# A nanobody against a hemerythrin family protein

The helical face of this bacterial hemerythrin family protein posed a problem of mixed chemistry. Hydrophobic side chains lay beside acidic and basic ones, so a binder had to cover nonpolar surface without leaving charged groups stripped of water and unpaired. All structures and binding changes described here were computational predictions, not observations.

Target: MSDIFKWNDEYLIGIDEIDEQHKRLFSIAATFEQAKTDSQSIKALMEVFRYTREHFTLEEEFMKKVNYPGYYEHEQEHETFIDELNDLVADFDNSLEERDKLIALLAHWVVDHICNSDHLISSFVDTKT

Starting nanobody: QVQLVESGGGLVQAGGSLRLSCAASGRGFKNLIIGWFRQAPGKERDIVAAISHNEVLVYYADSVKGRFTISRDNAKNTVYLQMNSLKPEDTAVYYCNAQGLKGRGGSRKGSWGQGTQVTVSS

Computed backbone of the complex, before any changes:
């Protein structure tokens, strides 16, 4: 069992609905990491794509609602992740090598995006209040 | 920009069969994983089956294993759900959704079509 996707309250950015979705992202990524069969892996990947779209939509709507000035740069990070995920899944065969690539992408996405990009949204909102 | 059209539903007696189709269209888009979902009245949408674009990975919900078969025809950009030995519990609106679809604005939300009704009478 890996700790890569273990939730830590230090990851909270202070926006309740986004924080709940971040927790779900960790849970879904952990499910993919723990999948052992082809059937488990494709189910987990369907959830990764579905949840990623829901999460990015919510976050982007929130950024527009608060007039976050970094909206376009943040949206581009979302599009880059989706493109990278699509590329890895296109020839995914559930081999150890392909699984490691997807796990690394998910880990990088979760850590860098939450710690760097999503935190900037909450910092902006705090200065307005 | 990408359109998904479900078809093939209907009324069928228990033990019968239906084949659902999900036709995907749209320029510049690549379907990576296509899933069939179903929603009975008052329930959430549940995943029924999924197939990767290259057909390497296939998923079936436990409730349909051995009875349903997902397949795809890449030349027609269409995914099929062959449903055999249908039970009244299979009654639902069936939806297809293509994961890996890329959209701008509203289409990123994973557009759901109207679905196709499957009704299984006893």
């Amino acid at each position: 069992m890996s700790d890569i996707f273990k939730w830590n309250d230090e990851y909270l950015i202070g926006i309740d609905e986004i924080d709940e979705q971040h927790k779900r992202l960790f849970s879904i990524a952990a499910t993919f990491e723990q999948a052992k069969t082809d059937s488990q892996s494709i189910k987990a990947l369907m959830e990764v794509f579905r949840y990623t779209r829901e999460h990015f939509t919510l976050e982007e709507e929130f950024m527009k609602k608060v007039n976050y000035p970094g909206y376009y740069e943040h949206e581009q990070e979302h599009e880059t992740f989706i493109d990278e995920l699509n590329d890895l899944v296109a020839d995914f065969d559930n081999s150890l090598e392909e699984r490691d690539k997807l796990i690394a992408l998910l880990a990088h996405w979760v850590v860098d995006h939450i710690c760097n990009s999503d935190h900037l949204i909450s910092s902006f909102v705090d200065t307005k209040t | 920009q990408v359109q998904l059209v479900e078809s093939g539903g209907g009324l069928v007696q228990a033990g019968g069969s239906l084949r659902l189709s999900c036709a995907a269209s749209g320029r510049g888009f690549k379907n990576l994983i296509i899933g069939w979902f179903r929603q009975a009245p008052g329930k959430e949408r549940d995943i029924v089956a999924a197939i990767s674009h290259n057909e390497v990975l296939v998923y079936y919900a436990d409730s349909v294993k051995g009875r349903f078969t997902i397949s795809r025809d890449n030349a027609k950009n269409t995914v099929y759900l062959q449903m055999n030995s249908l039970k009244p519990e299979d009654t639902a609106v069936y939806y297809c959704n293509a994961q890996g679809l890329k959209g701008r604005g509203g289409s990123r939300k994973g557009s759901w079509g109207q679905g196709t009704q499957v009704t299984v009478s006893s």

Residues are numbered sequentially along each chain, not by an antibody scheme. Each mutant was made from, and compared with, the best design so far, called the incumbent.

## 1. K102E and G103R

The CDR3 mutations K102E and G103R were favored by the calculation and carried forward. Binder Lys102 had formed salt bridges with target Glu79 and Asp83. Arg103 took over both, from a position where glycine had made no lasting contact, while Glu102 only grazed target Ile82. Arginine may have reached the acidic pair with better geometry, although neither mutation was tested alone.

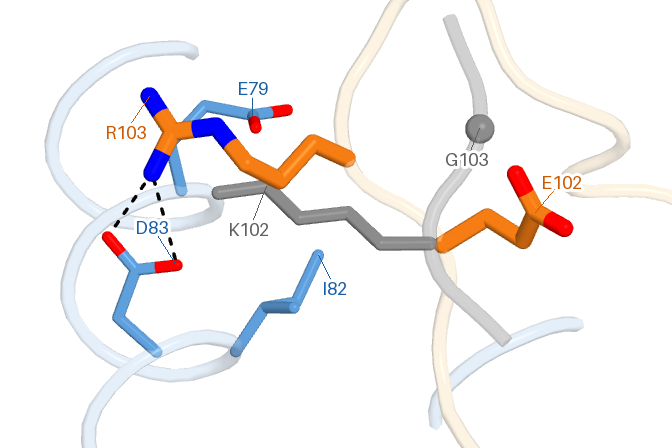
K102E and G103R, with old side chains in gray, new ones in orange, and target Glu79, Ile82 and Asp83 in blue. Only one of the repeated predictions is pictured each time, with dashes for its possible hydrogen bonds; the discussion ignores those that don't recur across predictions.

## 2. L57F, R108T and G110F

With L57F, R108T and G110F, the nanobody was far less likely to bind, by the model, and the incumbent stood. Binder Leu57 had nestled among target residues including Ile42 and Phe92, Arg108 had paired with target Glu60 and Glu79, and Gly110 had brushed target Arg53. The mutant could not be placed reliably, so lost charge and added bulk remained only possible explanations.

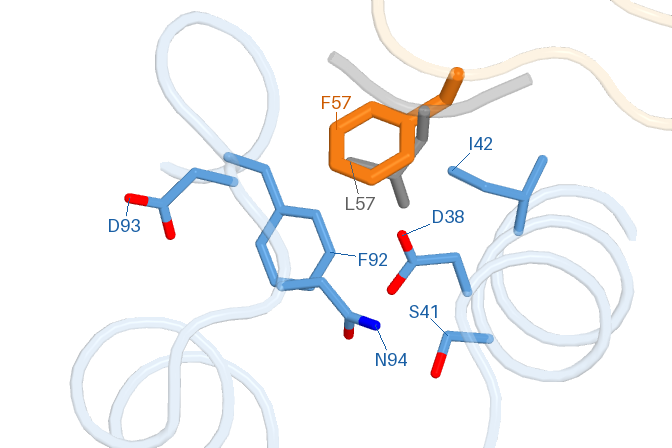
L57F among target Asp38, Ser41, Ile42, Phe92, Asp93 and Asn94.

## 3. G110D

The calculation favored the single mutation G110D, giving a new incumbent. Where the binder's glycine had scarcely reached target Arg53, Asp110 lay against it and formed a salt bridge. Binder Arg104 meanwhile lost its packing against target Glu75. A carboxylate is a natural partner for arginine, but replacing glycine also restricts the backbone, and either effect could have helped CDR3.

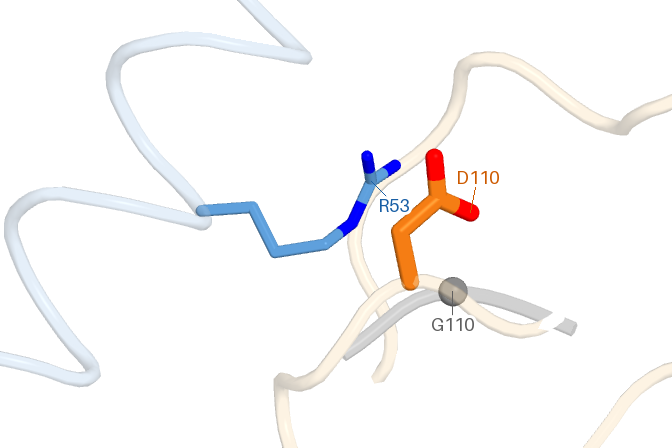
G110D beside target Arg53.

## 4. L101P, R108K and D110H

The combination of L101P, R108K and D110H was disfavored by the calculation and dropped. Binder Pro101 still touched target Phe49 and Ile82 but, lacking an amide hydrogen, lost leucine's backbone hydrogen bond to target Asn86. Lys108 kept neither of arginine's salt bridges to target Glu60 and Glu79, and His110 let go of target Arg53. Any of these polar losses might have contributed.

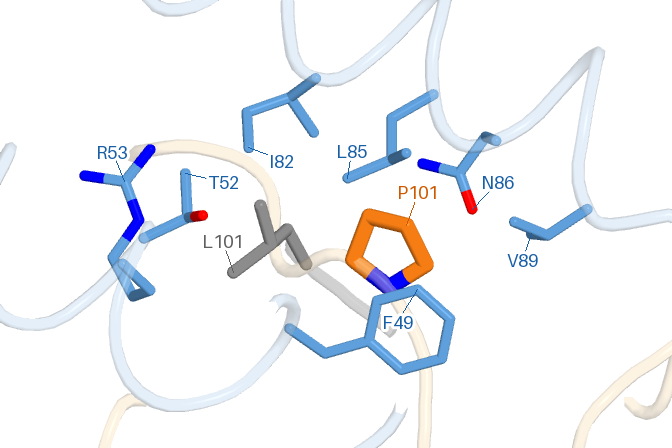
L101P with target Phe49, Arg53, Ile82, Asn86 and their neighbors.

## 5. V56L, V58K and S107P

By the model, V56L, V58K and S107P made binding more likely, and all three were kept. In CDR2, Leu56 rested on target Asp93 as valine had, and Lys58 remained peripheral. Pro107 in CDR3, like serine, had no steady target partner. Elsewhere, binder Gln99 gained packing against target Phe49, and binder Arg104 against target Glu75. The mutated residues' own contacts did not explain the gain, though proline may have stiffened the loop.

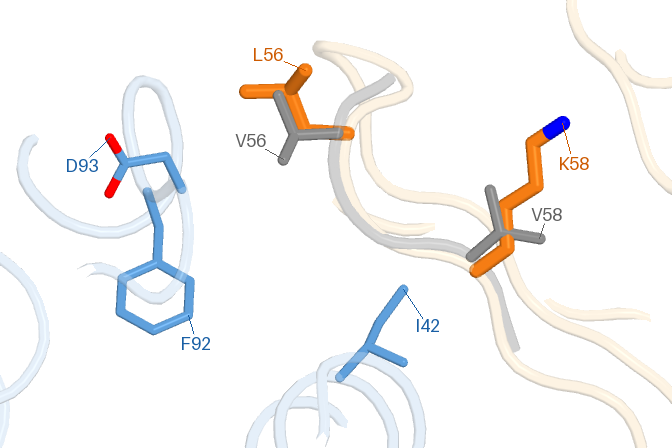
V56L and V58K near target Ile42, Phe92 and Asp93.

## 6. I33L, G35N and D110G

The mutant carrying I33L, G35N and D110G was strongly disfavored by the calculation and set aside. In CDR1, Ile33 had covered target Ile42, Leu45, Met46 and Phe49, with Gly35 just touching Met46. No dependable structure emerged for the mutant. Altered branching or a new amide might have fitted this hydrophobic patch poorly, while D110G removed the carboxylate that had paired with target Arg53.

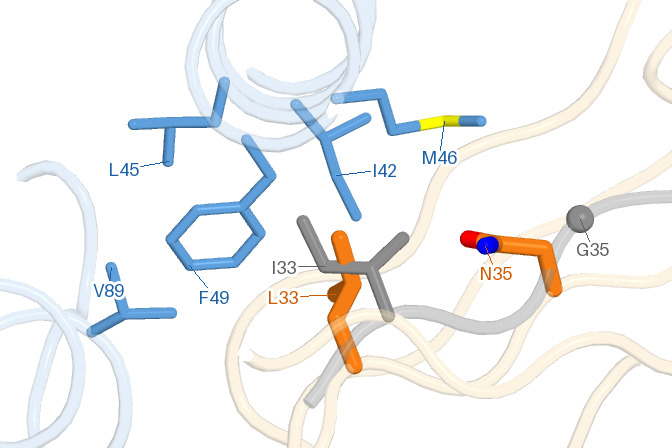
I33L and G35N with target Ile42, Leu45, Met46, Phe49 and Val89.

## 7. K58N, L101T and D110F

K58N, L101T and D110F left the nanobody much less likely to bind, by the model, and were discarded. Binder Lys58 had been marginal, but Leu101 had lain against target Phe49, Thr52, Arg53 and Ile82, and Asp110 had paired with that arginine. A shorter, polar threonine and a bulky, uncharged phenylalanine plausibly served these roles badly, but the mutant's position was too uncertain to show it.

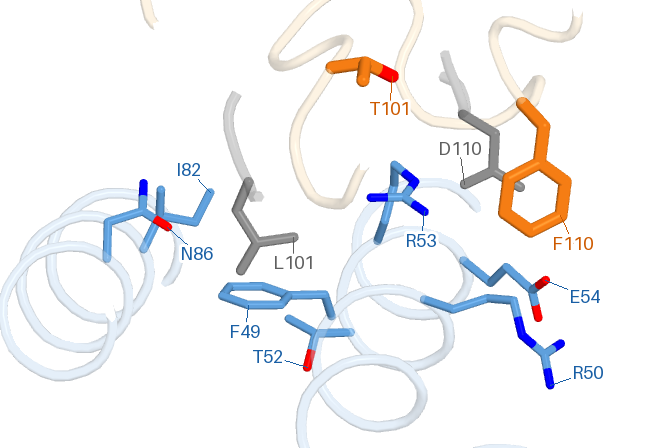
L101T and D110F laid onto the incumbent's pose, with target residues including Phe49, Arg50, Arg53 and Ile82.

## 8. Q99N, G100R and R108Y

The calculation disfavored Q99N, G100R and R108Y together, leaving the incumbent in place. Binder Asn99 kept target Phe49 but lost Met46, while Arg100 retained the backbone hydrogen bond to target Arg53 and reached Asn86. Tyr108 touched target Ile82 but gave up the salt bridges to Glu60 and Glu79. The whole nanobody also shifted and its Leu32 lost its packing, so the cost could not be assigned to one mutation.

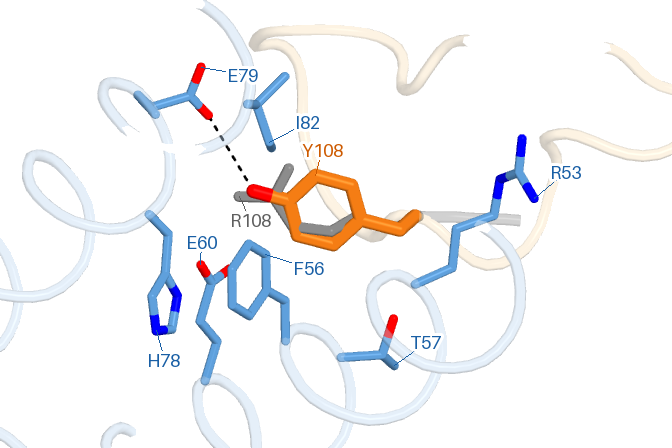
R108Y amid target residues including Arg53, Phe56, Glu60, Glu79 and Ile82.

## 9. L57M and Y59W

After the CDR2 mutations L57M and Y59W, binding was far less likely, by the model, and neither was retained. Binder Met57 exchanged target Asp93 for Asn94, and Trp59 added target Ile42 to tyrosine's contacts with Ser39 and Lys43. Farther away, binder Leu32 came off target Phe49, Asn86 and Val89. These changes did not readily account for so large a penalty.

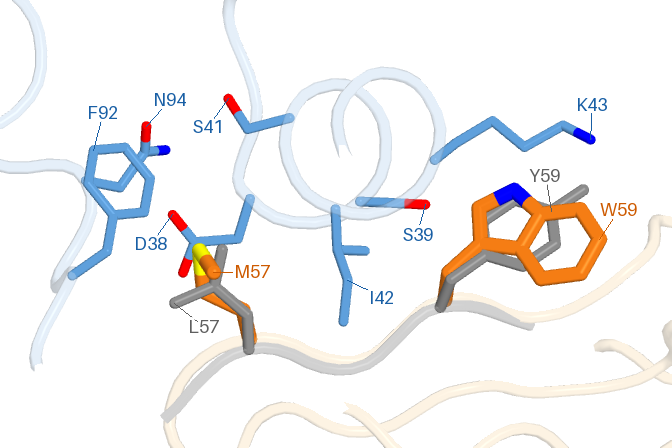
L57M and Y59W with target residues including Ser39, Ile42, Lys43, Phe92 and Asn94.

## 10. S52L, N54V and R104L

S52L, N54V and R104L were heavily disfavored as a set by the calculation, and the incumbent remained. Binder Leu52 gained packing against target Phe92, but Val54 could not make asparagine's hydrogen bond to that residue's backbone. Leu104 lost arginine's salt bridge to target Glu75 and its backbone hydrogen bond to Glu79. New nonpolar contact apparently failed to repay the polar losses.

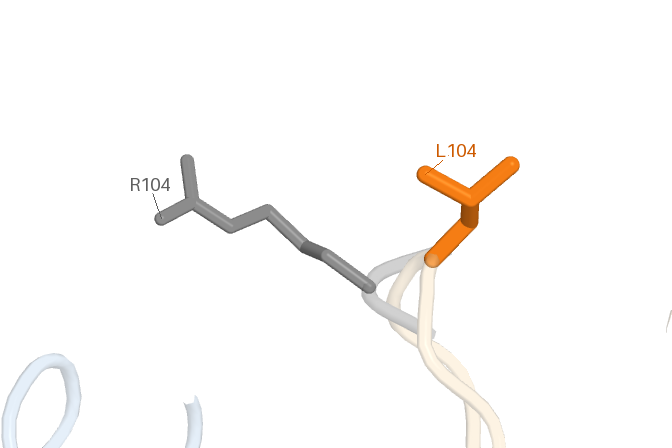
R104L, with the old binder laid onto the new pose and no target residue near enough to draw.

## 11. G100A and E102R

The model rated the mutant with G100A and E102R much less likely to bind, so it was dropped. Binder Ala100 lost glycine's backbone hydrogen bond to target Arg53. Arg102 merely skimmed target Glu79, while binder Arg104 lost packing and its salt bridge to target Glu75. A side chain at position 100, or another cation in an already basic loop, may have rearranged CDR3.

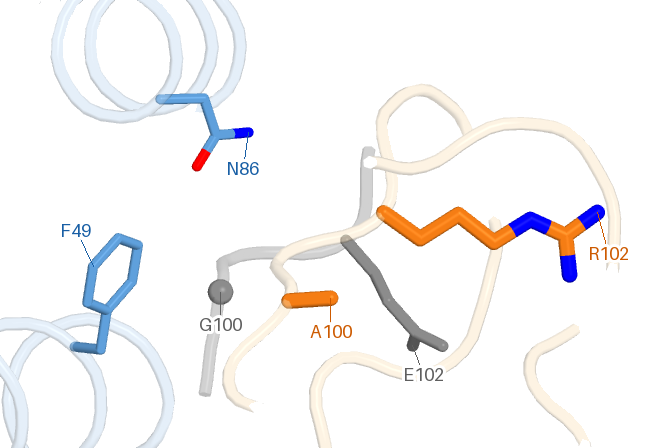
G100A and E102R with target Phe49 and Asn86.

## 12. K58T and R108Y

Paired with K58T, R108Y gave a mutant that the calculation disfavored, and the incumbent held. Binder Thr58 stayed at the margin. Tyr108 lay against target Arg53, Phe56 and Ile82 and hydrogen-bonded to Glu60, but arginine's salt bridges disappeared, as did that between binder Arg104 and target Glu75. A neutral ring seemed a poor substitute for a cation here, although K58T may have shared the cost.

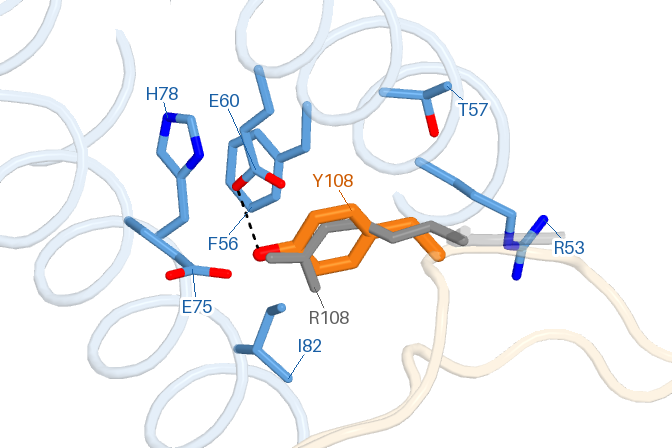
R108Y with target residues including Arg53, Phe56, Glu60, Glu75 and Ile82.

## 13. H53P, E55G and Q99N

With H53P, E55G and Q99N, the nanobody was more likely to bind, by the model, and became the incumbent. Binder Pro53 met target Val89 and Ala90, where histidine had made no lasting contact, and position 55 stayed unengaged. Asn99 preserved glutamine's packing on target Met46 and Phe49 and added a hydrogen bond to the Met46 backbone. These gains may have outweighed the packing that binder Leu32 lost. Q99N had also appeared in disfavored mutant 8, so its own contribution was unclear.

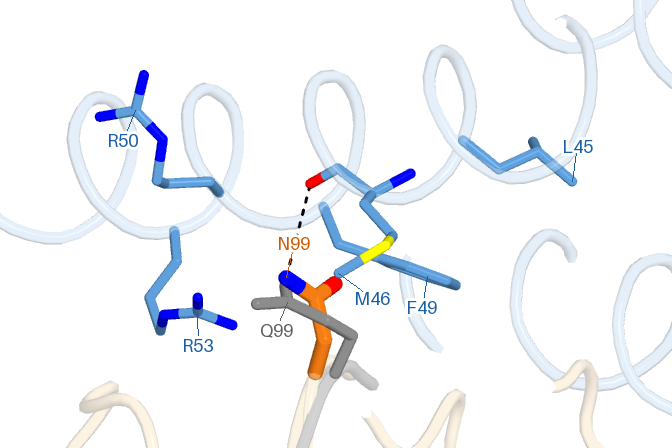
Q99N beside target Leu45, Met46, Phe49, Arg50 and Arg53.

## 14. D110S

D110S alone left the nanobody about as likely to bind, by the model, and the incumbent kept Asp110. Serine lost the salt bridge to target Arg53 and found no steady replacement, while binder Arg104 lost packing against target Glu79. The bridge therefore seemed dispensable in this background. The earlier benefit of G110D may have come partly from exchanging glycine for a small polar residue.

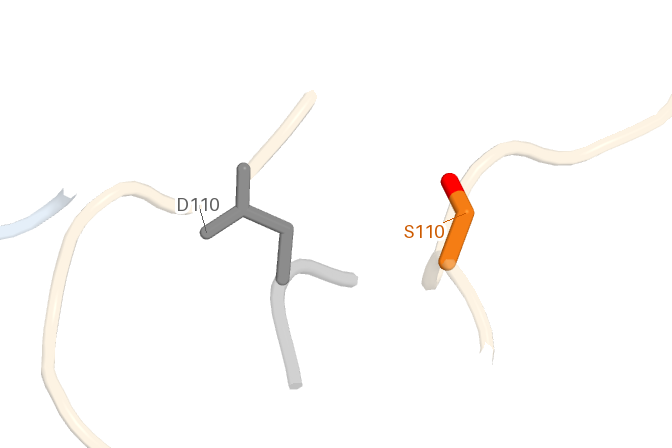
D110S, with the old binder superposed on the new pose and no target residue within drawing range.

## 15. L32Y and I34M

The CDR1 mutations L32Y and I34M were favored by the calculation and adopted. Neither position contacted the target steadily, before or after. Instead, binder Asn31 gained packing on target Asn86, binder Asn54 hydrogen-bonded to the target's Ala90 backbone, and binder Asn99 to target Arg53, while some packing lapsed at binder positions 53, 99 and 104. The benefit was presumably indirect, perhaps through the seating of the loops.

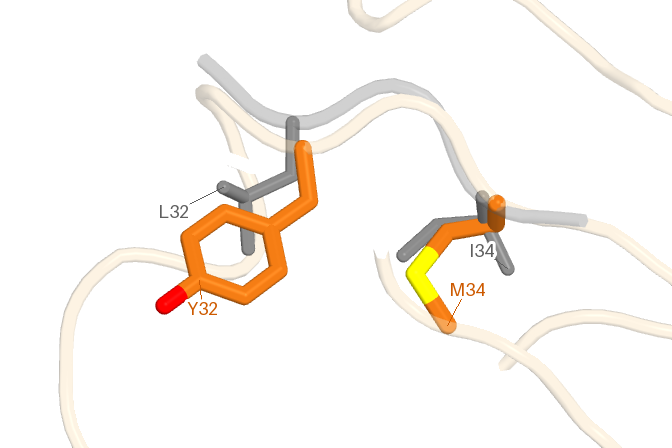
L32Y and I34M, with no target residue close enough to show.

## 16. N31R and K109G

The calculation was essentially indifferent to N31R with K109G, and the incumbent was retained. Binder Arg31 kept asparagine's packing on target Asn86, adding a hydrogen bond to its backbone and a salt bridge to target Asp87. Gly109, like lysine, only brushed target Arg53. The new polar contacts may have done little more than repay their desolvation, or the two mutations may have offset each other.

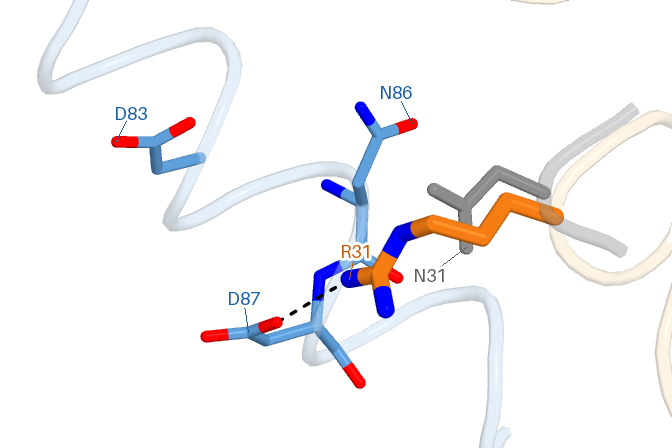
N31R near target Asp83, Asn86 and Asp87.

## What the target asked of a binder

Mutant 15 was the best design overall, with a confidently predicted interface, and was far more likely to bind than the start, by the model. It carried L32Y, I34M, H53P, E55G, V56L, V58K, Q99N, K102E, G103R, S107P and G110D.

Final nanobody: QVQLVESGGGLVQAGGSLRLSCAASGRGFKNYIMGWFRQAPGKERDIVAAISPNGLLKYYADSVKGRFTISRDNAKNTVYLQMNSLKPEDTAVYYCNANGLERRGGPRKDSWGQGTQVTVSS

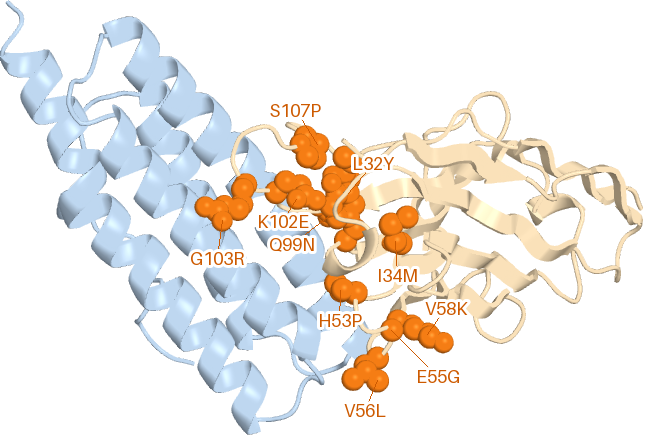
The final complex, with the target in pale blue, the binder in pale orange and side chains that differ from the start as orange spheres.

The predictions favored aliphatic cover for the target's hydrophobic stretch of Ile42, Met46, Phe49, Val89 and Phe92, supplied by binder Ile33, Ile47, Pro53, Leu57 and Leu101, with Tyr59 alongside. Short amides at binder positions 54 and 99 hydrogen-bonded to the target's backbone, while the backbones of binder Gly100 and Leu101 engaged target Arg53 and Asn86, respectively.

Opposite the acidic surface, the favored designs carried arginines. In the final model, binder Arg103 paired with target Glu79 and Asp83, Arg104 with target Glu75, and Arg108 with target Glu61, in place of its earlier partners. Binder Asp110 faced target Arg50 and Arg53, although serine had done about as well there.

The calculation disfavored mutants that replaced binder Arg104 or Arg108, gave position 100 a side chain, or altered Ile33, Asn54, Leu57, Tyr59 or Leu101. Each of those mutations came with others, so the individual warnings remained tentative. Taken together, the predictions favored keeping the CDR3 arginines and backbone hydrogen bonds intact, and avoiding their exchange for extra hydrophobic bulk.